# Editing a minibinder against a PKD domain-containing protein

The target is a PKD domain-containing protein from Aeromicrobium.

Target sequence: MPALRARVQPTDEVLVNIPTIFYTEPQTLRRTVTLLGHQVSVIARPVVYTWHHGDGTTARTSRPGRPYPAKDVTHRYRDTGENLRIGVDTSYAVTYTVDGGPRQELSGTLTAVGPTTTIDVTEASPILTR

Starting binder: MTEEEKIFNEKLKKALKKRGIKPSPAFLVIFLLIGEAKGYGDNVYFDNIEDVDSEEIAEIFKDLGDEFEEYLKKLKK

In silico complex, binder last:
Amino acid sequence: MPALRARVQPTDEVLVNIPTIFYTEPQTLRRTVTLLGHQVSVIARPVVYTWHHGDGTTARTSRPGRPYPAKDVTHRYRDTGENLRIGVDTSYAVTYTVDGGPRQELSGTLTAVGPTTTIDVTEASPILTR
Amino acid sequence: MTEEEKIFNEKLKKALKKRGIKPSPAFLVIFLLIGEAKGYGDNVYFDNIEDVDSEEIAEIFKDLGDEFEEYLKKLKK
Repeated sequence: MPALRARVQPTDEVLVNIPTIFYTEPQTLRRTVTLLGHQVSVIARPVVYTWHHGDGTTARTSRPGRPYPAKDVTHRYRDTGENLRIGVDTSYAVTYTVDGGPRQELSGTLTAVGPTTTIDVTEASPILTR
Repeated sequence: MTEEEKIFNEKLKKALKKRGIKPSPAFLVIFLLIGEAKGYGDNVYFDNIEDVDSEEIAEIFKDLGDEFEEYLKKLKK
């Protein structure tokens, strides 16, 4: 299952106390392989997103967010900073069948750690535009 | 069945037998998912999985993880 990249708006440089939009593009993994003579068929669906904002805080959502104009996953930075590492970890619910048997579900989740990117958090300036 | 498929599955049988592990369906599923993640280079972990002994899976991956990754890559063709 793929690790997902967190995306933000605005990109690269965000403003203190202005909501920063977070989102990612979720994927469902489907795979069938024969192991030890058994046909193993797996579906992994994303169910939880853990956002790392780079300022020491995290948030968990059941939704992947959406880009502007939606604001369903956001974060407000309170302090300026440079090279804040952001990312999202995606937790998958897993169902499977073996040899055409009944569909079963794993008791927990599988979490893929997303790659990080960096952003800078600055204060608004009346002479700067983006 | 290809010669590579036969070789990998015999190695898997041997590694499991050596350690006294009888693989459940859940074991095979998790083994597959970790192998897929390794092939992508992804960092993956399980939360609250009670269906398998994670140490048993880790021991088999010490033995066969690289070979399994290569095997899975060949199957995608």

Nothing here is measured in a lab: every structure and outcome is a computed prediction.

## Mutant 1

Q: Would F31A+D51F bind the target any differently from the starting design?

A: Yes, far more weakly, the prediction says. Binder F31, in helix 2, only grazes target L35, while loop residue D51 rests against target L106 and hydrogen-bonds to S107. Phenylalanine has no side-chain group to make such bonds, but the mutant cannot be placed reliably on the target, and either edit could be responsible.

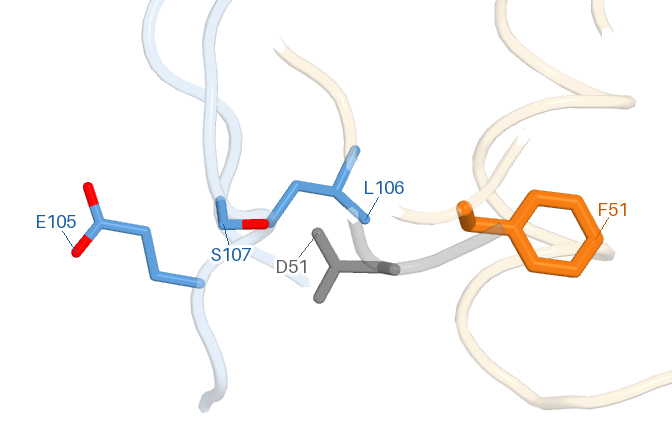
D51F near target E105, L106 and S107, with the old side chain gray, the new one orange and the target's residues blue. Dashes in these pictures mark polar contacts in a single prediction; a bond that most other predictions lack is treated as absent in the text.

## Mutant 2

Q: Is E36L likely to gain or lose affinity?

A: It is predicted to lose affinity. Binder E36, in helix 2, forms a salt bridge with target R31. Leucine still touches that arginine but cannot pair with its charge, which probably explains the loss. Backbone hydrogen bonds from binder N48 and E50 to target S107 also disappear.

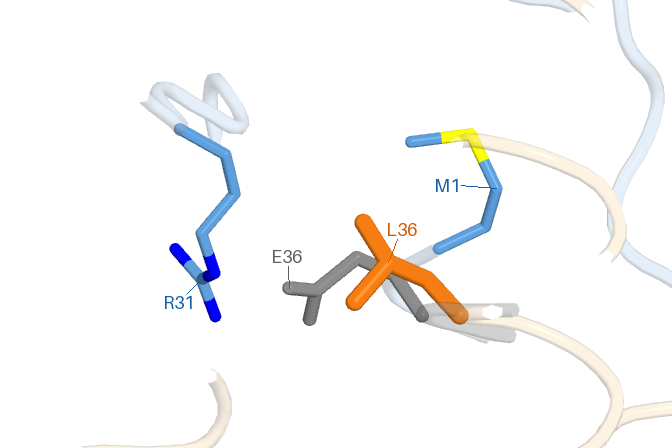
E36L with target M1 and R31.

## Mutant 3

Q: How would you characterise the outcome of D47L?

A: Predicted binding is impaired. Binder loop residue D47 pairs backbone to backbone with target T109 and hydrogen-bonds to T111. L47 keeps no lasting contact, and nearby binder N43 and V44 lose their packing against target V113 and L110. A greasy side chain may unsettle the loop beside these polar threonines.

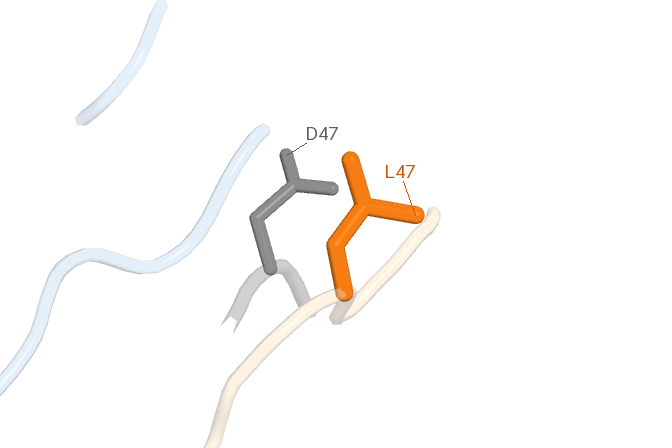
D47L, with the old binder laid onto the new pose and no target residue close enough to draw.

## Mutant 4

Q: What would you expect from F68I?

A: Expect roughly unchanged binding. Binder F68, in helix 4, lies against target L35, and the smaller isoleucine loses that contact. The ring seems dispensable here, or new contacts, such as binder P25 with target V98, may compensate. The starting design remains the current lead.

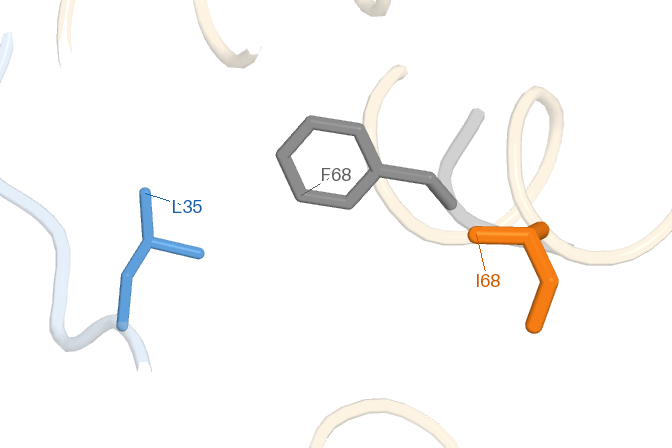
F68I with target L35.

## Mutant 5

Q: Is the L72F mutant a poorer binder than the current lead?

A: No, it is predicted to be about equivalent. Binder L72, also in helix 4, touches target V33 and hydrogen-bonds through its backbone to R31. The bulkier F72 holds neither contact, and binder F68 leaves target L35, which suggests that this part of helix 4 contributes little. The edit is not kept.

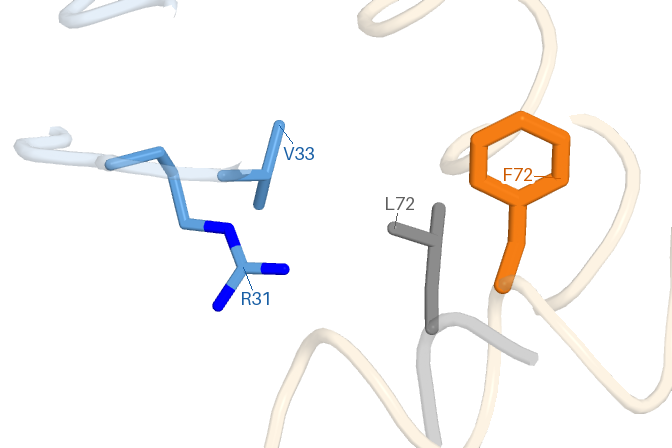
L72F with target R31 and V33.

## Mutant 6

Q: What is N9V+D51E likely to do to binding?

A: Diminish it, according to the prediction. Binder N9, in helix 1, hydrogen-bonds to the backbone of target L36, whereas valine lacks the amide and merely brushes that residue. E51 preserves the aspartate's contacts with target L106 and S107. N9V is thus the likelier cause, though it is not tried alone.

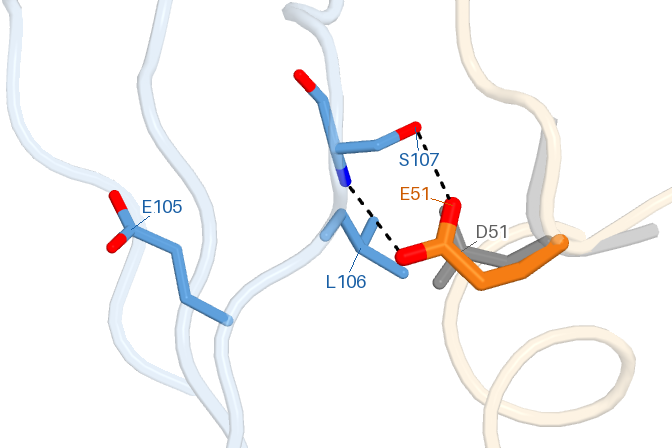
D51E with target E105, L106 and S107.

## Mutant 7

Q: Would K22P+Y71F bind any differently from the current lead?

A: Yes, it is predicted to bind far more weakly. Binder loop position 22 has no persistent target contact before or after, and Y71, in helix 4, gives up only a faint touch on target T34. Binder F68 and L72 also lose their contacts, but similar losses are tolerated in mutant 5, so the contacts do not explain the size of the drop.

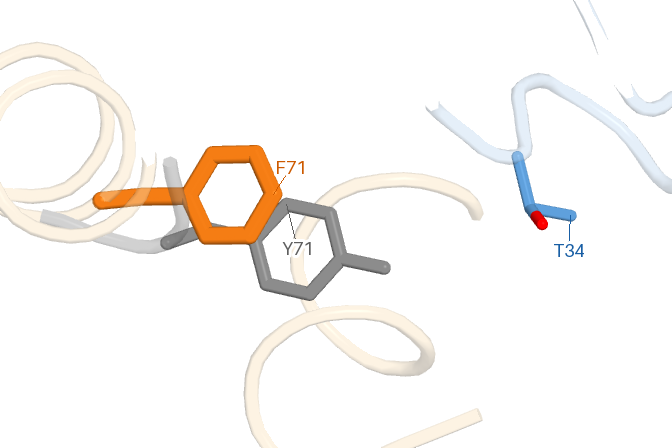
Y71F with target T34.

## Mutant 8

Q: Is E5V+L12V likely to gain or lose affinity?

A: A loss is predicted. Both edits lie in helix 1. Binder position 5 loses its light contact with target T34. V12 still reaches target L36, as leucine does, but binder N9 loses its hydrogen bond there. Valine favors helices less than either original residue, so one or both edits may disturb this helix.

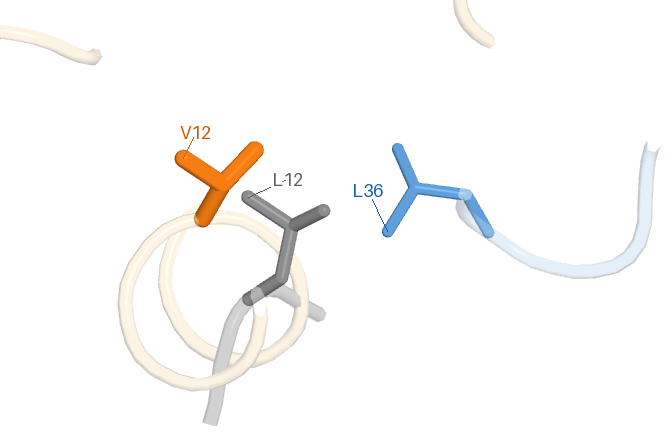
L12V with target L36.

## Mutant 9

Q: How would you characterise the outcome of L32I+D42E?

A: Predicted binding improves, and this mutant becomes the current lead. In helix 2, binder L32 touches only target V33, while I32 also reaches L35 and V40. In the loop, E42 stays against target A3 but loses the aspartate's hydrogen bond to its backbone. Binder F8 and L12 gain contact with target L35, and D47 loses its bonds to T109 and T111. A closer fit of isoleucine to the hydrophobic strands is plausible, but neither edit is tried separately.

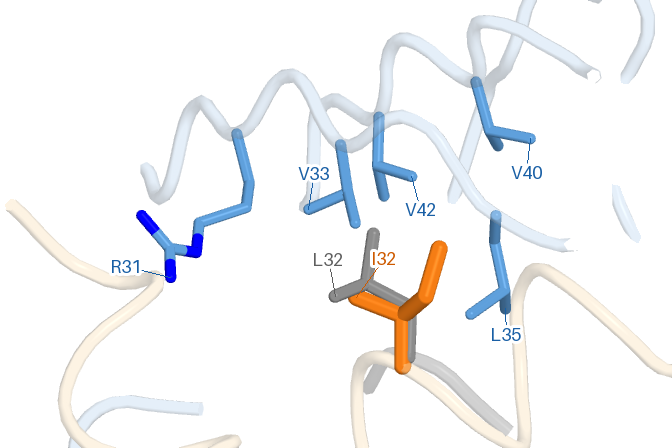
L32I with target R31, V33, L35, V40 and V42.

## Mutant 10

Q: What would you expect from F31P+E42F?

A: Expect much weaker binding. In the current lead, binder F31 sits against target L35 and E42 against A3, but the mutant yields no dependable complex. Proline may distort helix 2, while E42F swaps a charged side chain for a hydrophobic ring. As in mutant 1, F31 is replaced alongside another residue, so its importance remains a suspicion.

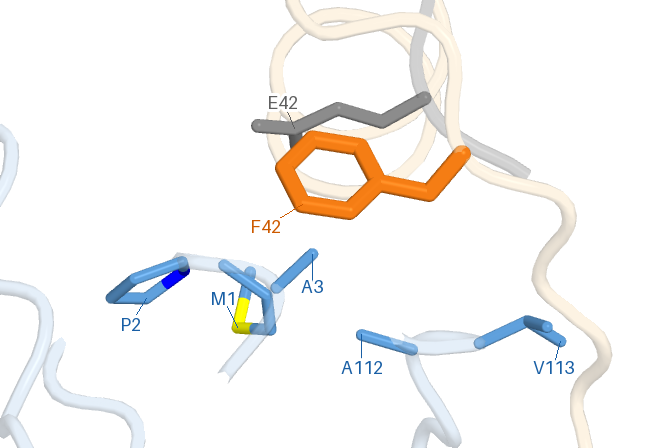
E42F with target M1, P2, A3, A112 and V113.

## Mutant 11

Q: Is the E5D+A26R mutant a poorer binder than the current lead?

A: Yes, a far poorer one in the prediction. The shorter D5 loses the binder's slight touch on target T34. In helix 2, binder A26 skims target Y96 and L106; R26 presses against L106, and neighboring P25 shifts from Y96 to target V98. A long, charged residue may crowd this hydrophobic patch, though E5D could contribute too.

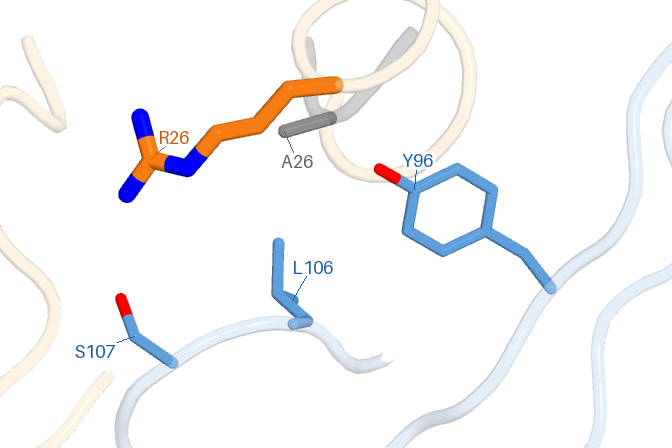
A26R with target Y96, L106 and S107.

## Mutant 12

Q: What is D47N likely to do to binding?

A: The prediction is that it diminishes binding. Binder D47 now scarcely meets target T109, whereas the neutral N47 pairs with its backbone and hydrogen-bonds to both T109 and T111. Elsewhere, binder P25 and E50 lose packing against target Y96 and S107. The contacts offer no clear explanation, and added hydrogen bonds evidently need not improve a design.

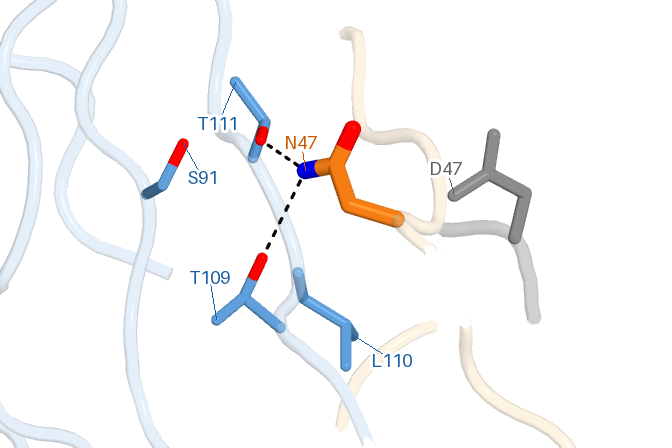
D47N with target S91, T109, L110 and T111.

## Mutant 13

Q: Would V44I bind any differently from the current lead?

A: No, essentially no difference is predicted. At this binder loop position, valine and isoleucine both lie against target M1, L110 and A112. The site appears to accept either branched hydrophobic residue without rewarding the extra carbon, and V44 stays.

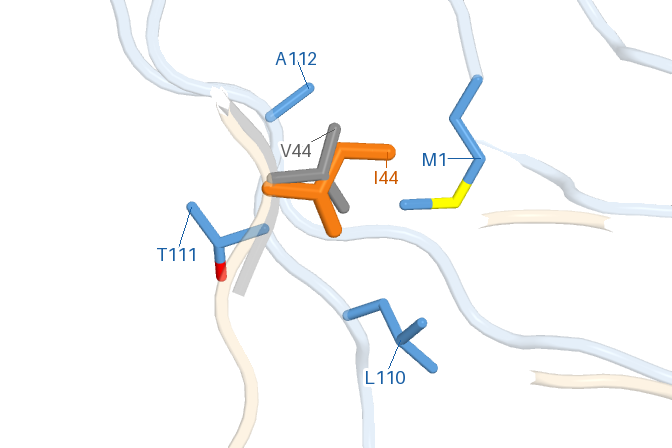
V44I with target M1, L110, T111 and A112.

## Mutant 14

Q: Is L12S likely to gain or lose affinity?

A: It is predicted to lose a great deal. Binder L12 covers target L35 and L36, which the small, polar serine hardly reaches. Binder N9 and L16 pick up contacts with those leucines, apparently without making up the difference. Together with mutant 8, this suggests that position 12 needs a sizeable hydrophobic side chain.

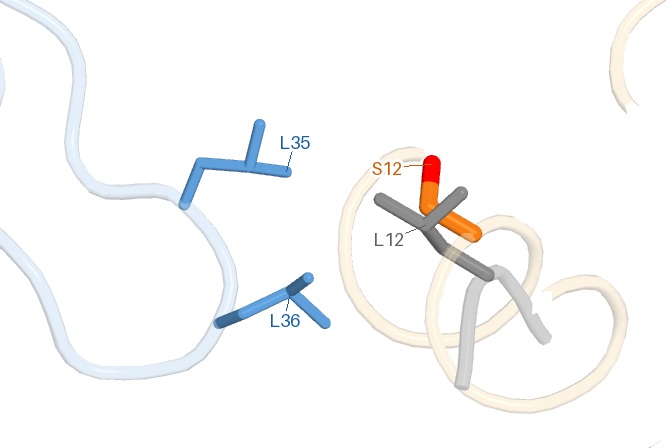
L12S with target L35 and L36.

## Mutant 15

Q: How would you characterise the outcome of L33F?

A: Predicted binding improves greatly, making this the current lead. Binder L33, in helix 2, contacts target M1, V42, V94 and L110. F33 keeps L110 and exchanges the others for P2, A44, Y92 and A112. The larger, flat ring probably fills this hydrophobic site more completely. Helix 1 also adjusts: binder N9 adds a hydrogen bond to the backbone of target T34, and L16 meets target L36, although F8 and L12 leave L35.

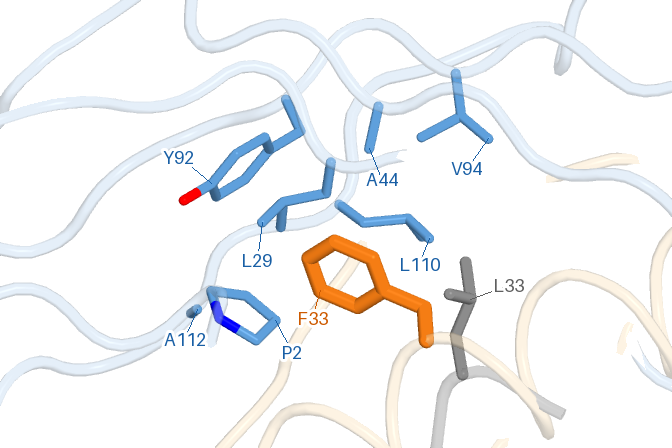
L33F with target P2, L29, A44, Y92, V94, L110 and A112.

## Mutant 16

Q: What would you expect from D47N now that F33 is present?

A: Expect roughly unchanged binding. Neither aspartate nor asparagine at binder position 47 holds a stable target contact in this design, which may be why the charge matters little. The contrast with mutant 12 shows that an edit's predicted effect can depend on the rest of the binder. D47 stays.

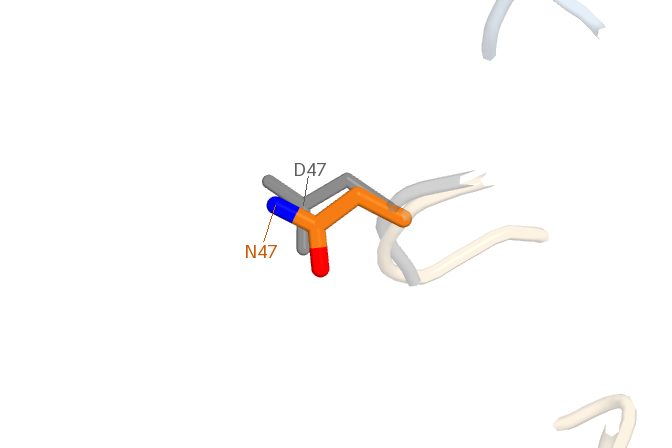
D47N, with no target residue close enough to draw.

## Mutant 17

Q: Is the E5R+L28T mutant a poorer binder than the current lead?

A: Yes, it is predicted to be far poorer. In the current lead, binder E5 rests on target T34, and L28, in helix 2, on L35. Arginine reverses a charge, and threonine puts a shorter, polar side chain beside a leucine. Either might matter, but no reliable bound arrangement emerges to tell them apart.

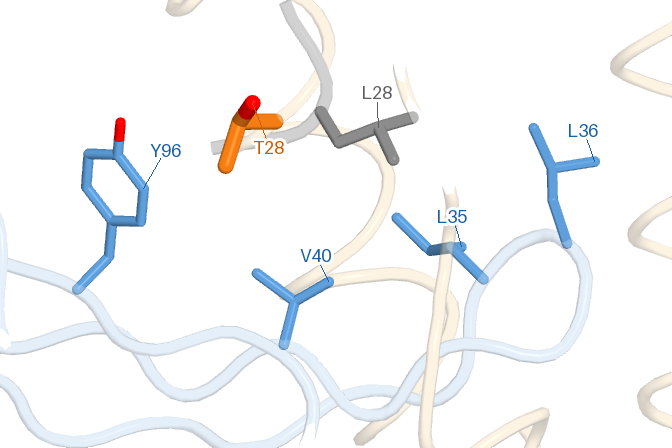
L28T near target L35, L36, V40 and Y96, with the mutant laid onto the earlier design's pose.

## What the target wants from a binder

The best design is mutant 15, carrying L32I, L33F and D42E. Its interface is modelled with confidence, and its predicted binding is far better than the starting design's.

Final binder: MTEEEKIFNEKLKKALKKRGIKPSPAFLVIFIFIGEAKGYGENVYFDNIEDVDSEEIAEIFKDLGDEFEEYLKKLKK

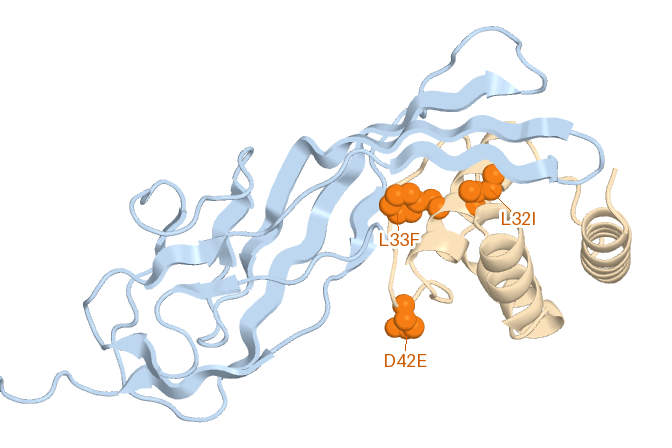
The final complex, with the target pale blue, the binder pale orange and the side chains that differ from the start as orange spheres.

The predictions favor a hydrophobic face on binder helix 2. The clearest preference is phenylalanine over leucine at position 33, among target P2, A44, Y92, L110 and A112. Binder I32 spans target V33, L35, V40 and V42, though its benefit is seen only together with D42E. Binder L28 and F31 cover target L35, and L12 in helix 1 covers L36, where a large aliphatic side chain is favored.

Around this core, the predictions favor an acidic residue at binder position 36, facing target R31, and probably a hydrogen-bonding one at position 9, facing the backbone of T34 and L36. Binder N43 and Y45 pair with the backbone of target V113 and T111, though neither is edited. Binder positions 44, 68 and 72 tolerate the hydrophobic swaps tried, without gain.

The predictions argue against a small polar residue at binder position 12, leucine at 36 and, in the starting design, leucine at 47. On weaker evidence from paired edits, they also discourage shrinking 28 or 31, putting proline in helix 2 and placing a bulky charged residue at 26.